# Residue changes in a minibinder against a Hyphomicrobiales DNA-packaging protein

## Sequences and site

The target was a DNA-packaging protein from Hyphomicrobiales, possibly represented here by only one of its domains. The binder was a 93-residue minibinder.

Target sequence: MGNVVIATLGPLYDLDEVKLHLRVEGNDDDTLIEAMMDAAEQQVLQYCNISLVPFGKEATFKVAALMAITAMYDNRAGEGEVSLPASSKNLINPYRWLRV

Starting binder sequence: SNIEDVKRDAEEVVREFPGMKAQFFPPDDGSGAALVVEYRGREFVIMIQLTRRIITLFDPKGKSVAVRELKDVDDPEEFRAIVRELLRIIRQQ

Backbone model:
Amino acid sequence: MGNVVIATLGPLYDLDEVKLHLRVEGNDDDTLIEAMMDAAEQQVLQYCNISLVPFGKEATFKVAALMAITAMYDNRAGEGEVSLPASSKNLINPYRWLRV
Amino acid sequence: SNIEDVKRDAEEVVREFPGMKAQFFPPDDGSGAALVVEYRGREFVIMIQLTRRIITLFDPKGKSVAVRELKDVDDPEEFRAIVRELLRIIRQQ
Repeated sequence: MGNVVIATLGPLYDLDEVKLHLRVEGNDDDTLIEAMMDAAEQQVLQYCNISLVPFGKEATFKVAALMAITAMYDNRAGEGEVSLPASSKNLINPYRWLRV
Repeated sequence: SNIEDVKRDAEEVVREFPGMKAQFFPPDDGSGAALVVEYRGREFVIMIQLTRRIITLFDPKGKSVAVRELKDVDDPEEFRAIVRELLRIIRQQ
């Protein structure tokens, strides 16, 4: 079965929700967090080889993306790249569209 | 708190709720675990962040419908009470 583009209504998360998840107060990191939100969404979609979050799996993909944001944020002052965590991969593996 | 104990505690609390099925997804290097709960054909996710001491319930559309703070990460009875409260919310959805 080929890839099915499944549109979701609205964004996966908003800034205030992510800041609550990260326990961040104040606005100093807002632009950085917004960039991480975009990157994490792309990471989970690219890992699954899909263009949009599958219908009915919004919570699962949201949590996988939030795990990715947490890893990025915790490593924001560090060196090196932050890849999609194994915990995120495990959560969304059933929805991967594998190429042959 | 040990992740295998967290998994066991969560699974035991789920058994108190007839008709609920759950799968536990452990963290890797991070502290975020997920308990995916299916009830009446709907999928909810409980995100468990031990290092941040936050436990969050997401409904099937990905909306955060409850957030709880874990005051003592080594208190299994507090953890169980939070999970039980969140499962009650799922049951009432």

All structures and binding outcomes reported here were computed; none was measured in an experiment.

The site on the target combined a nonpolar surface with charged surroundings. Helical residues L20, V63, L66, M67 and L91 supplied much of the nonpolar area, with H21 beside them. R23, K57 and K62 offered positive charge, and D74 negative charge. In the starting model, binder residues F25, A34, V45, M47 and F58 covered nonpolar parts of the site, while E43, R52 and E69 formed salt bridges with K57, D74 and R23, respectively. Each variant below was compared with the parent sequence, meaning the best design up to that point.

## F25Y/R53F/K63R/E69K

In the parent sequence, F25 lay against target N90 and L91, and E69 formed a salt bridge with target R23. R53 only grazed R23, and K63 had no steady contact. With all four changes, predicted binding was weaker, and the parent sequence was retained. Y25 kept both of its neighbors, F53 touched nothing steadily, and R63 came only marginally near K62. K69 now placed a positive charge close to R23, so repulsion probably contributed, although the four effects could not be separated.

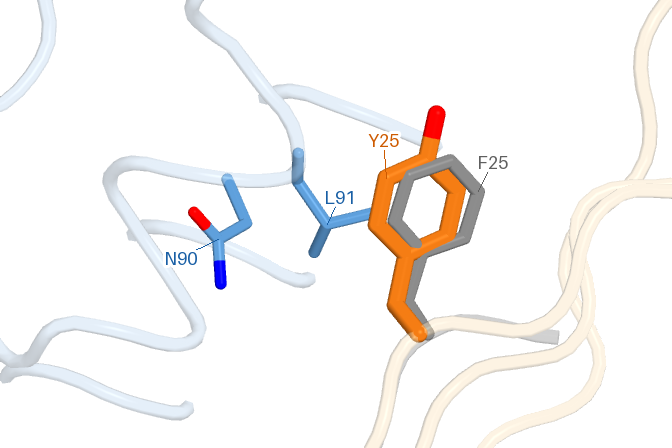
Close-up of F25Y with target residues N90 and L91; the old side chain is gray, the new one orange and the target's residues blue. Here and below, any dashes link polar atoms that lie close in one sampled model; a bond that most other predictions lack is treated as absent in the text.

## Q92G

Q92 sat in the binder's second helix, without a steady contact to the target. Replacing it with glycine left predicted binding essentially unchanged, and the parent sequence stayed in place. G92 made no contact either, which is consistent with a position outside the interface.

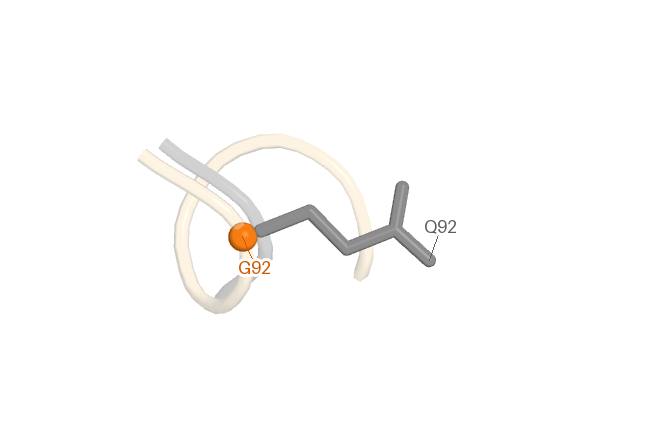
Close-up of Q92G, where no target residue is close enough to be drawn.

## F58W

F58, on the binder's fourth strand, covered target K62, V63 and L66. The tryptophan variant had weaker predicted binding and was not carried forward. W58 still touched the same three residues, so the contacts alone did not explain the loss. The larger aromatic side chain may have fitted this surface less well.

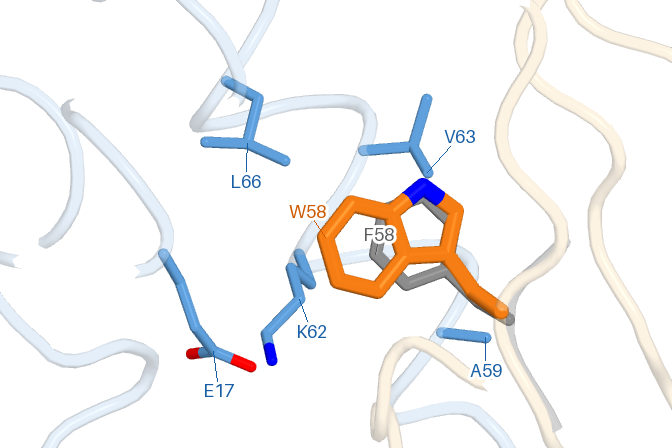
Close-up of F58W with target residues E17, A59, K62, V63 and L66.

## P26Y/D28E/Q49E/F58M

P26 made slight contact with target S87. The D28 side chain hydrogen-bonded to the backbone of A86, Q49 bonded to both the side chain and backbone of H21, and F58 covered K62, V63 and L66. Together, the changes made predicted binding much weaker, leaving the parent sequence unchanged.

Y26 gained a backbone hydrogen bond to N90, but E28 lost steady contact, E49 only grazed H21 and T70, and M58 kept only V63. Elsewhere, R52 lost its salt bridge with D74 and its hydrogen bonds to L22 and R23. This broad loss of polar contacts plausibly outweighed the gains, but no single change could be blamed.

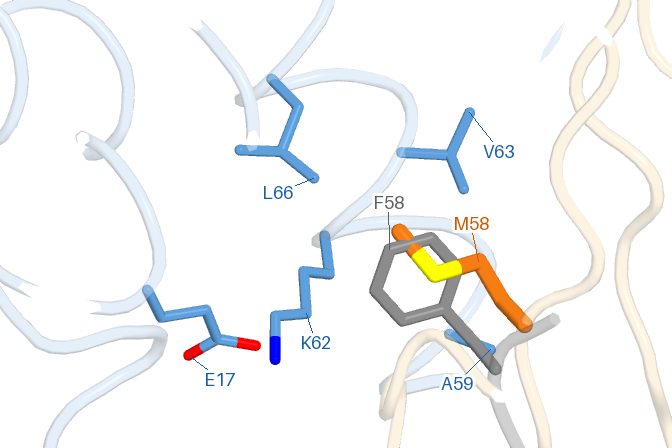
Close-up of F58M with target residues E17, A59, K62, V63 and L66.

## E69D

E69, on the fifth strand, paired its negative charge with target R23. Shortening this acid to aspartate made predicted binding stronger, and D69 entered the parent sequence. The salt bridge remained, while the backbone of binder R53 gained a hydrogen bond to R23. That added contact may have helped, and the change kept the negative charge facing R23.

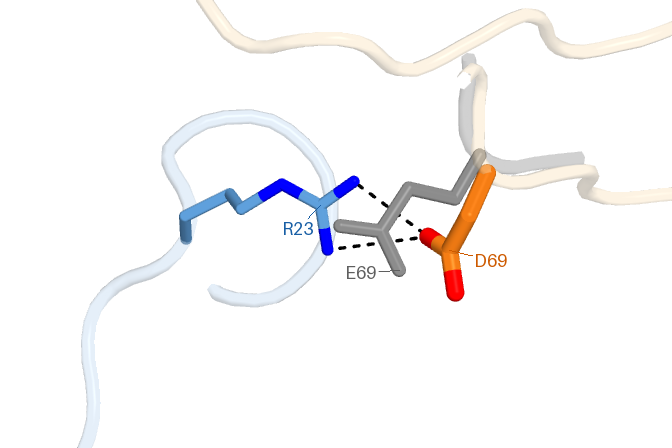
Close-up of E69D with target residue R23.

## A34G

A34 was a small side chain on the second strand, resting against target L91. With glycine there, predicted binding was much weaker, so A34 was kept. G34 lost the L91 contact and made only a slight one with M67. The missing methyl group probably removed useful nonpolar contact, though the size of the effect was larger than this one loss readily explained.

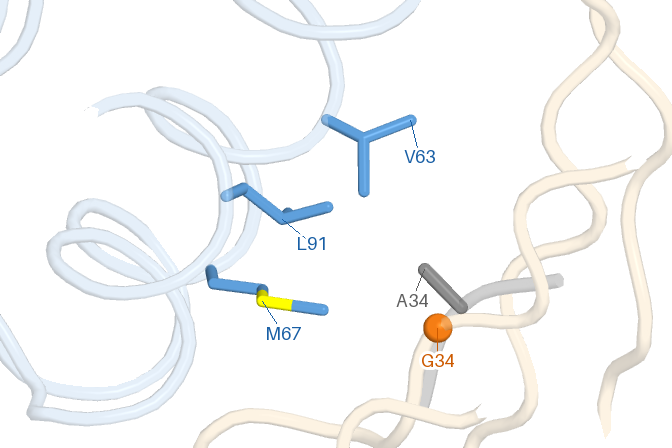
Close-up of A34G with target residues V63, M67 and L91.

## F25V/V45Q/R53W/P60K

Here F25 contacted target N90 and L91, V45 covered A59 and V63, and the R53 backbone hydrogen-bonded to R23. P60 lay near G56, E58 and A59. Predicted binding fell sharply when all four were changed, and the variant was set aside.

V25 touched S87 and L91 but no longer N90. Q45 kept its neighbors and added a hydrogen bond to T60, W53 preserved the backbone bond, and K60 contacted G56. Q49 lost its side-chain hydrogen bond and packing with H21. Placing polar glutamine against A59 and V63 may have been unfavorable, but its share of the loss was unknown.

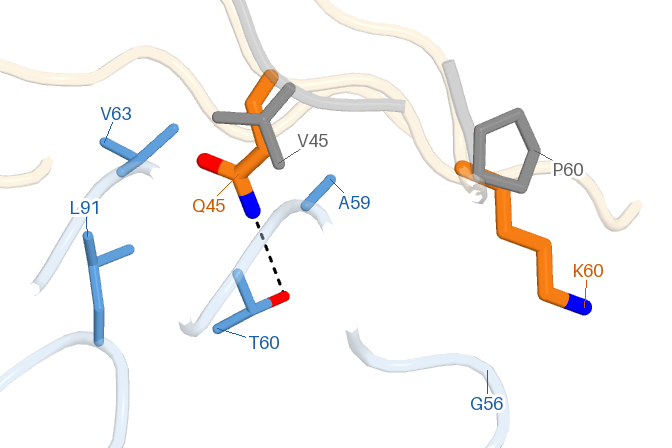
Close-up of V45Q and P60K with target residues G56, A59, T60, V63 and L91.

## I54V

I54 rested against target R23 from the fourth strand. Its replacement by valine gave weaker predicted binding, and isoleucine remained in the parent sequence. V54 made only a slight contact with R23, as expected for a smaller side chain. R52 also lost its backbone hydrogen bond to R23, and Q49 no longer packed against H21.

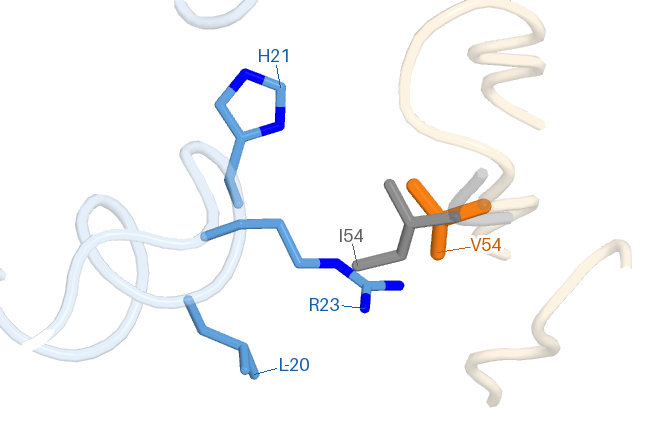
Close-up of I54V with target residues L20, H21 and R23.

## V45I/I54T/D59W/D69Q

V45 contacted target A59 and V63, I54 contacted R23, D59 made a slight contact with A59, and D69 held a salt bridge with R23. The combined variant was predicted to bind much more weakly, so none of its changes was carried forward.

I45 shifted its contacts to T60 and V63, T54 still touched R23, and W59 gained little at A59. Q69 replaced the salt bridge with an uncharged hydrogen bond to R23. Losing that charge pairing may have contributed, but the other three changes left its effect unresolved.

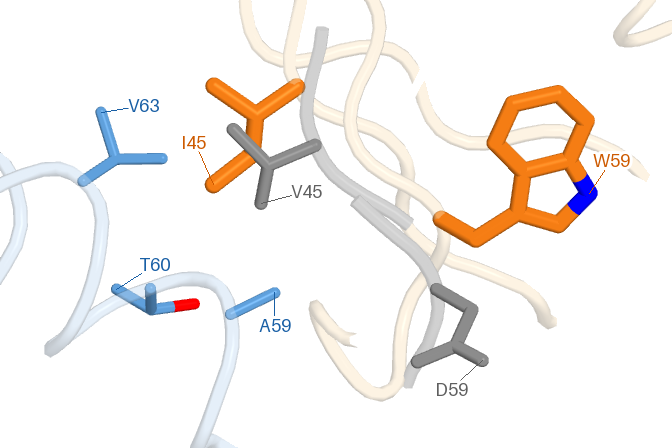
Close-up of V45I and D59W with target residues A59, T60 and V63.

## D28A/Q49D/R52E/R53G

D28 touched target P85 and S87 and hydrogen-bonded to the backbone of A86. Q49 bonded to H21, R52 contacted L22 and R23 and formed a salt bridge with D74, and the R53 backbone bonded to R23. Making these changes together left predicted binding much weaker, and the parent sequence stood.

A28 kept only nonpolar contact with A86 and S87, while D49 and G53 had no steady contacts. E52 formed a salt bridge with R23 but gave up the one with D74. The acid at position 52 probably suited D74 poorly because both carry negative charge, though the total loss belonged to the combination.

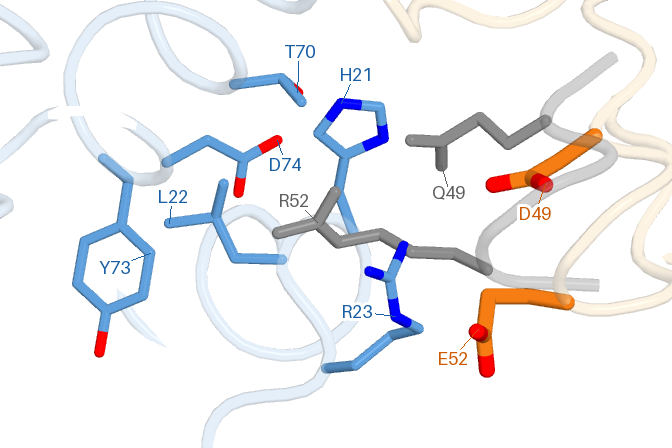
Close-up of R52E and Q49D with target residues H21, L22, R23, T70, Y73 and D74.

## F25R

The aromatic ring of F25 contacted target N90 and L91. Arginine alone at this position made predicted binding weaker, and phenylalanine was retained. R25 still contacted L91 but not N90. A charged side chain is probably less suited than an aromatic one to the nonpolar L91 surface.

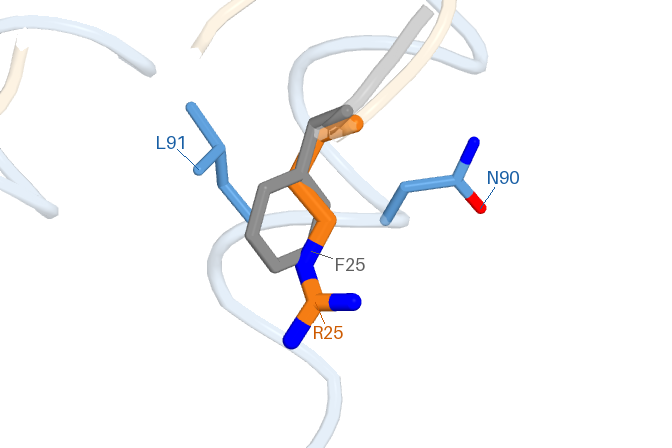
Close-up of F25R with target residues N90 and L91.

## P26H

P26 made only a slight contact with target S87. Even so, changing it to histidine caused a large drop in predicted binding, and P26 was kept. H26 gained a backbone hydrogen bond to N90, and neighboring P27 contacted S87, but D28 lost its hydrogen bond to the A86 backbone and S31 lost contact with M67. These mixed changes did not fully explain the size of the loss.

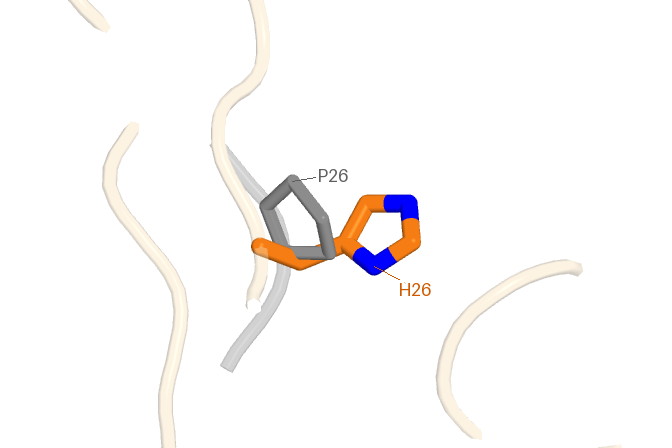
Close-up of P26H, where no target residue is close enough to be drawn.

## F58P

F58 again covered target K62, V63 and L66. Proline in its place made predicted binding much weaker, and the variant was rejected. P58 retained only K62, and Q49 lost its side-chain hydrogen bond and packing with H21. Loss of the large aromatic side chain probably left V63 and L66 poorly covered, despite new contacts from D59 and P60.

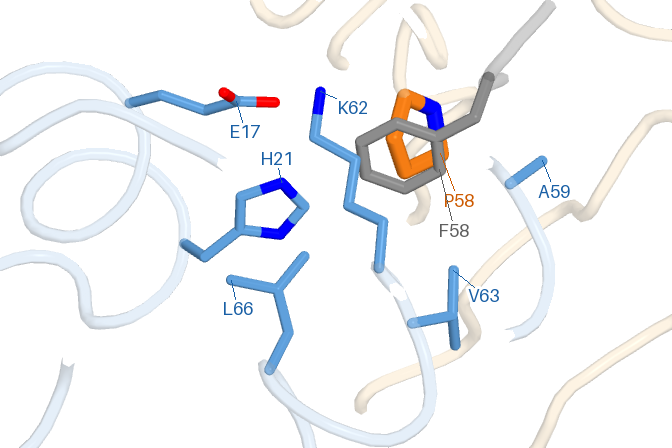
Close-up of F58P with target residues E17, H21, A59, K62, V63 and L66.

## F25N/A33N/R52K/K63R

F25 contacted target N90 and L91, A33 grazed M67, and K63 had no steady contact. R52 contacted L22 and R23, hydrogen-bonded to both, and paired with D74. The four changes together gave weaker predicted binding and did not alter the parent sequence.

N25 kept L91 but lost N90, whereas N33 and R63 gained nothing steady. K52 kept the D74 salt bridge and the backbone bond to R23, but lost the side-chain bond to the L22 backbone. Polar asparagine was probably a poor replacement for F25 beside L91, though its effect was not isolated.

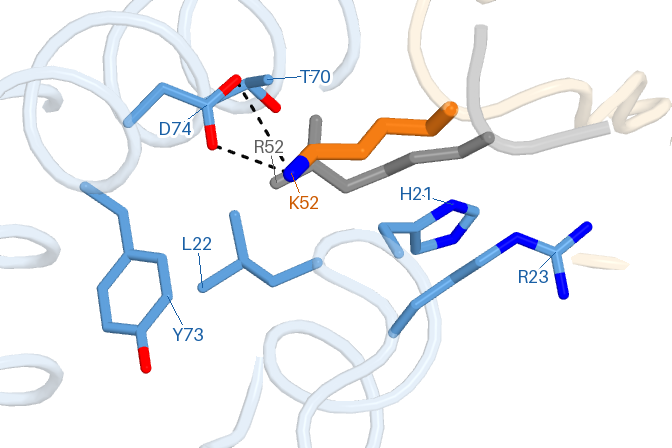
Close-up of R52K with target residues H21, L22, R23, T70, Y73 and D74.

## G30E/S31I/F58Y/K63M

G30 made slight contact with target T70 and D74. S31 touched M67 and hydrogen-bonded to S87, F58 covered K62, V63 and L66, and K63 had no steady contact. Predicted binding was about the same after all four changes, so the parent sequence was unchanged.

E30 brought negative charge near D74, while I31 exchanged its hydrogen bond for contacts with M67, T70, A71 and P85. Y58 kept all three F58 contacts, and M63 only grazed K62. Gains and losses may have offset one another.

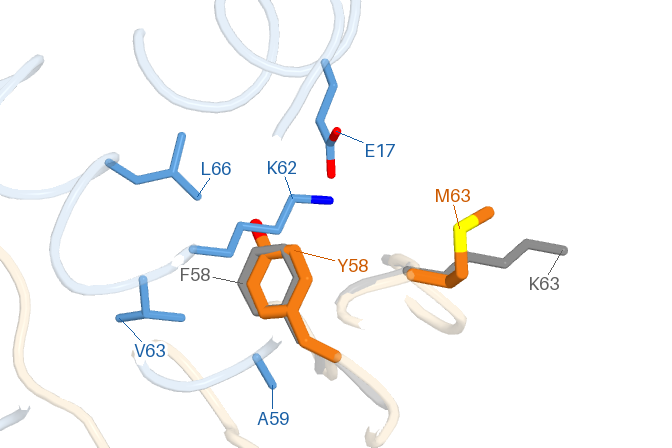
Close-up of F58Y and K63M with target residues E17, A59, K62, V63 and L66.

## M47F

M47, on the third strand, contacted target H21, V63, L66 and M67. Phenylalanine gave stronger predicted binding and was carried forward. F47 lost the H21 contact but retained the other three. Its aromatic side chain may have suited this nonpolar patch better, although the contact changes alone did not show why.

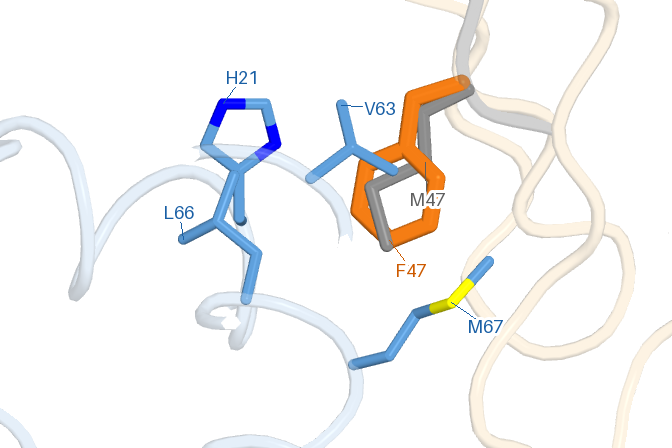
Close-up of M47F with target residues H21, V63, L66 and M67.

## P27Q/D28E/R52K/K61S

P27 grazed target S87, and D28 contacted P85 and S87 and hydrogen-bonded to the A86 backbone. R52 contacted L22 and R23 and paired with D74; K61 made slight contact with E58. Predicted binding was stronger with the four changes, which all joined the parent sequence.

Q27 contacted M67 and S87, while E28 kept contact with A86 but lost its hydrogen bond. K52 preserved the D74 salt bridge, and S61 remained near E58. The new Q27 contacts may have helped, but the gain could not be assigned to one change.

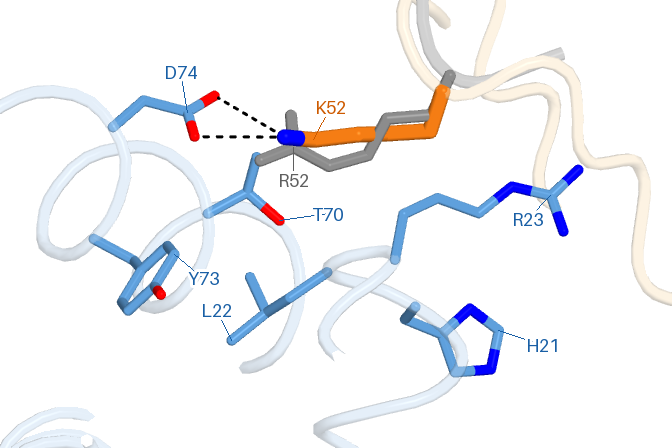
Close-up of R52K with target residues H21, L22, R23, T70, Y73 and D74.

## S61Y

S61 made only slight contact with target E58. Tyrosine left predicted binding essentially unchanged, and S61 was retained. Y61 contacted F55 and G56, and P60 gained a backbone hydrogen bond to A59. Why these additions brought no predicted benefit was not evident from the contacts.

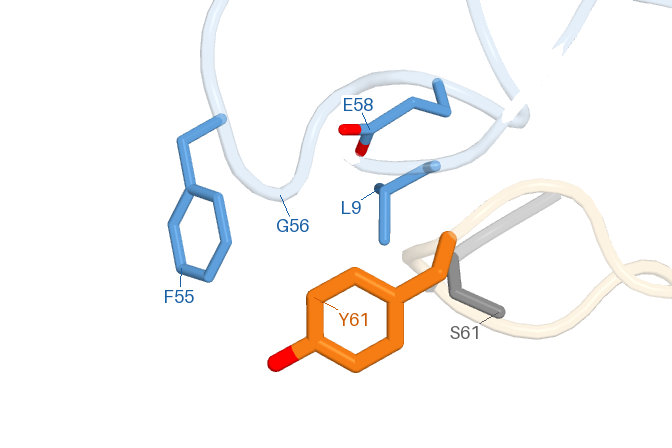
Close-up of S61Y with target residues L9, F55, G56 and E58.

## Final design and what the target favors

The best design carried P27Q, D28E, M47F, R52K, K61S and E69D. Its predicted binding was much stronger than that of the starting design.

Final binder sequence: SNIEDVKRDAEEVVREFPGMKAQFFPQEDGSGAALVVEYRGREFVIFIQLTKRIITLFDPSGKSVAVRDLKDVDDPEEFRAIVRELLRIIRQQ

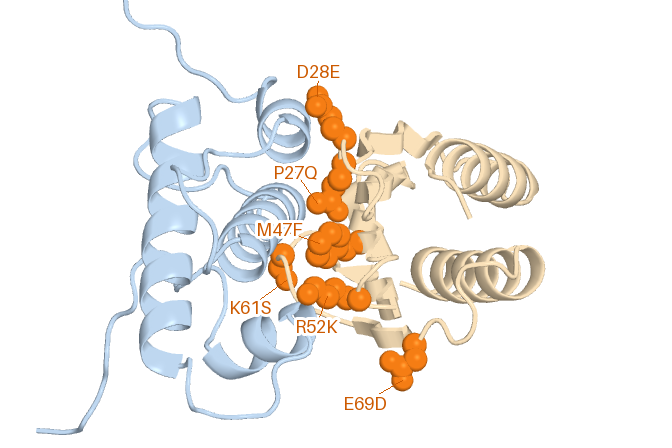
The whole final complex, with the target pale blue, the binder pale orange and side chains that differ from the start shown as orange spheres.

The predictions favored a nonpolar core matched to the target's helices. Binder position 47 favored phenylalanine over methionine against V63, L66 and M67. Position 58 favored a large aromatic side chain: phenylalanine served well, tyrosine was tolerated within a neutral combination, and tryptophan and proline were each unfavorable alone. At position 25, phenylalanine was preferred to arginine beside N90 and L91; the other replacements there were tested only in unfavorable combinations. A34 was worth keeping near L91, and I54 was preferable to valine near R23. V45 also belonged to this surface, but its replacements were never isolated.

Charge needed to match the target locally. Position 69 favored aspartate over glutamate for pairing with R23, while lysine and glutamine appeared only in weaker combinations. At position 52, a positive side chain could pair with D74. Lysine appeared in both a weaker and a stronger combination, so its own merit remained uncertain; glutamate appeared only in a much weaker one. Q49 was a sensible residue to preserve for its hydrogen bonds to H21, although its acidic replacements were also tested only alongside other changes.

Near A86 and S87, the predictions favored keeping P26. Q27 and E28 were acceptable together in the final design, but their separate effects were unknown. Extra contact at the edge was not enough by itself, as S61Y showed. The safest course would be to preserve the nonpolar core and the charge pairs with R23, K57 and D74, and to avoid small or poorly matched replacements there.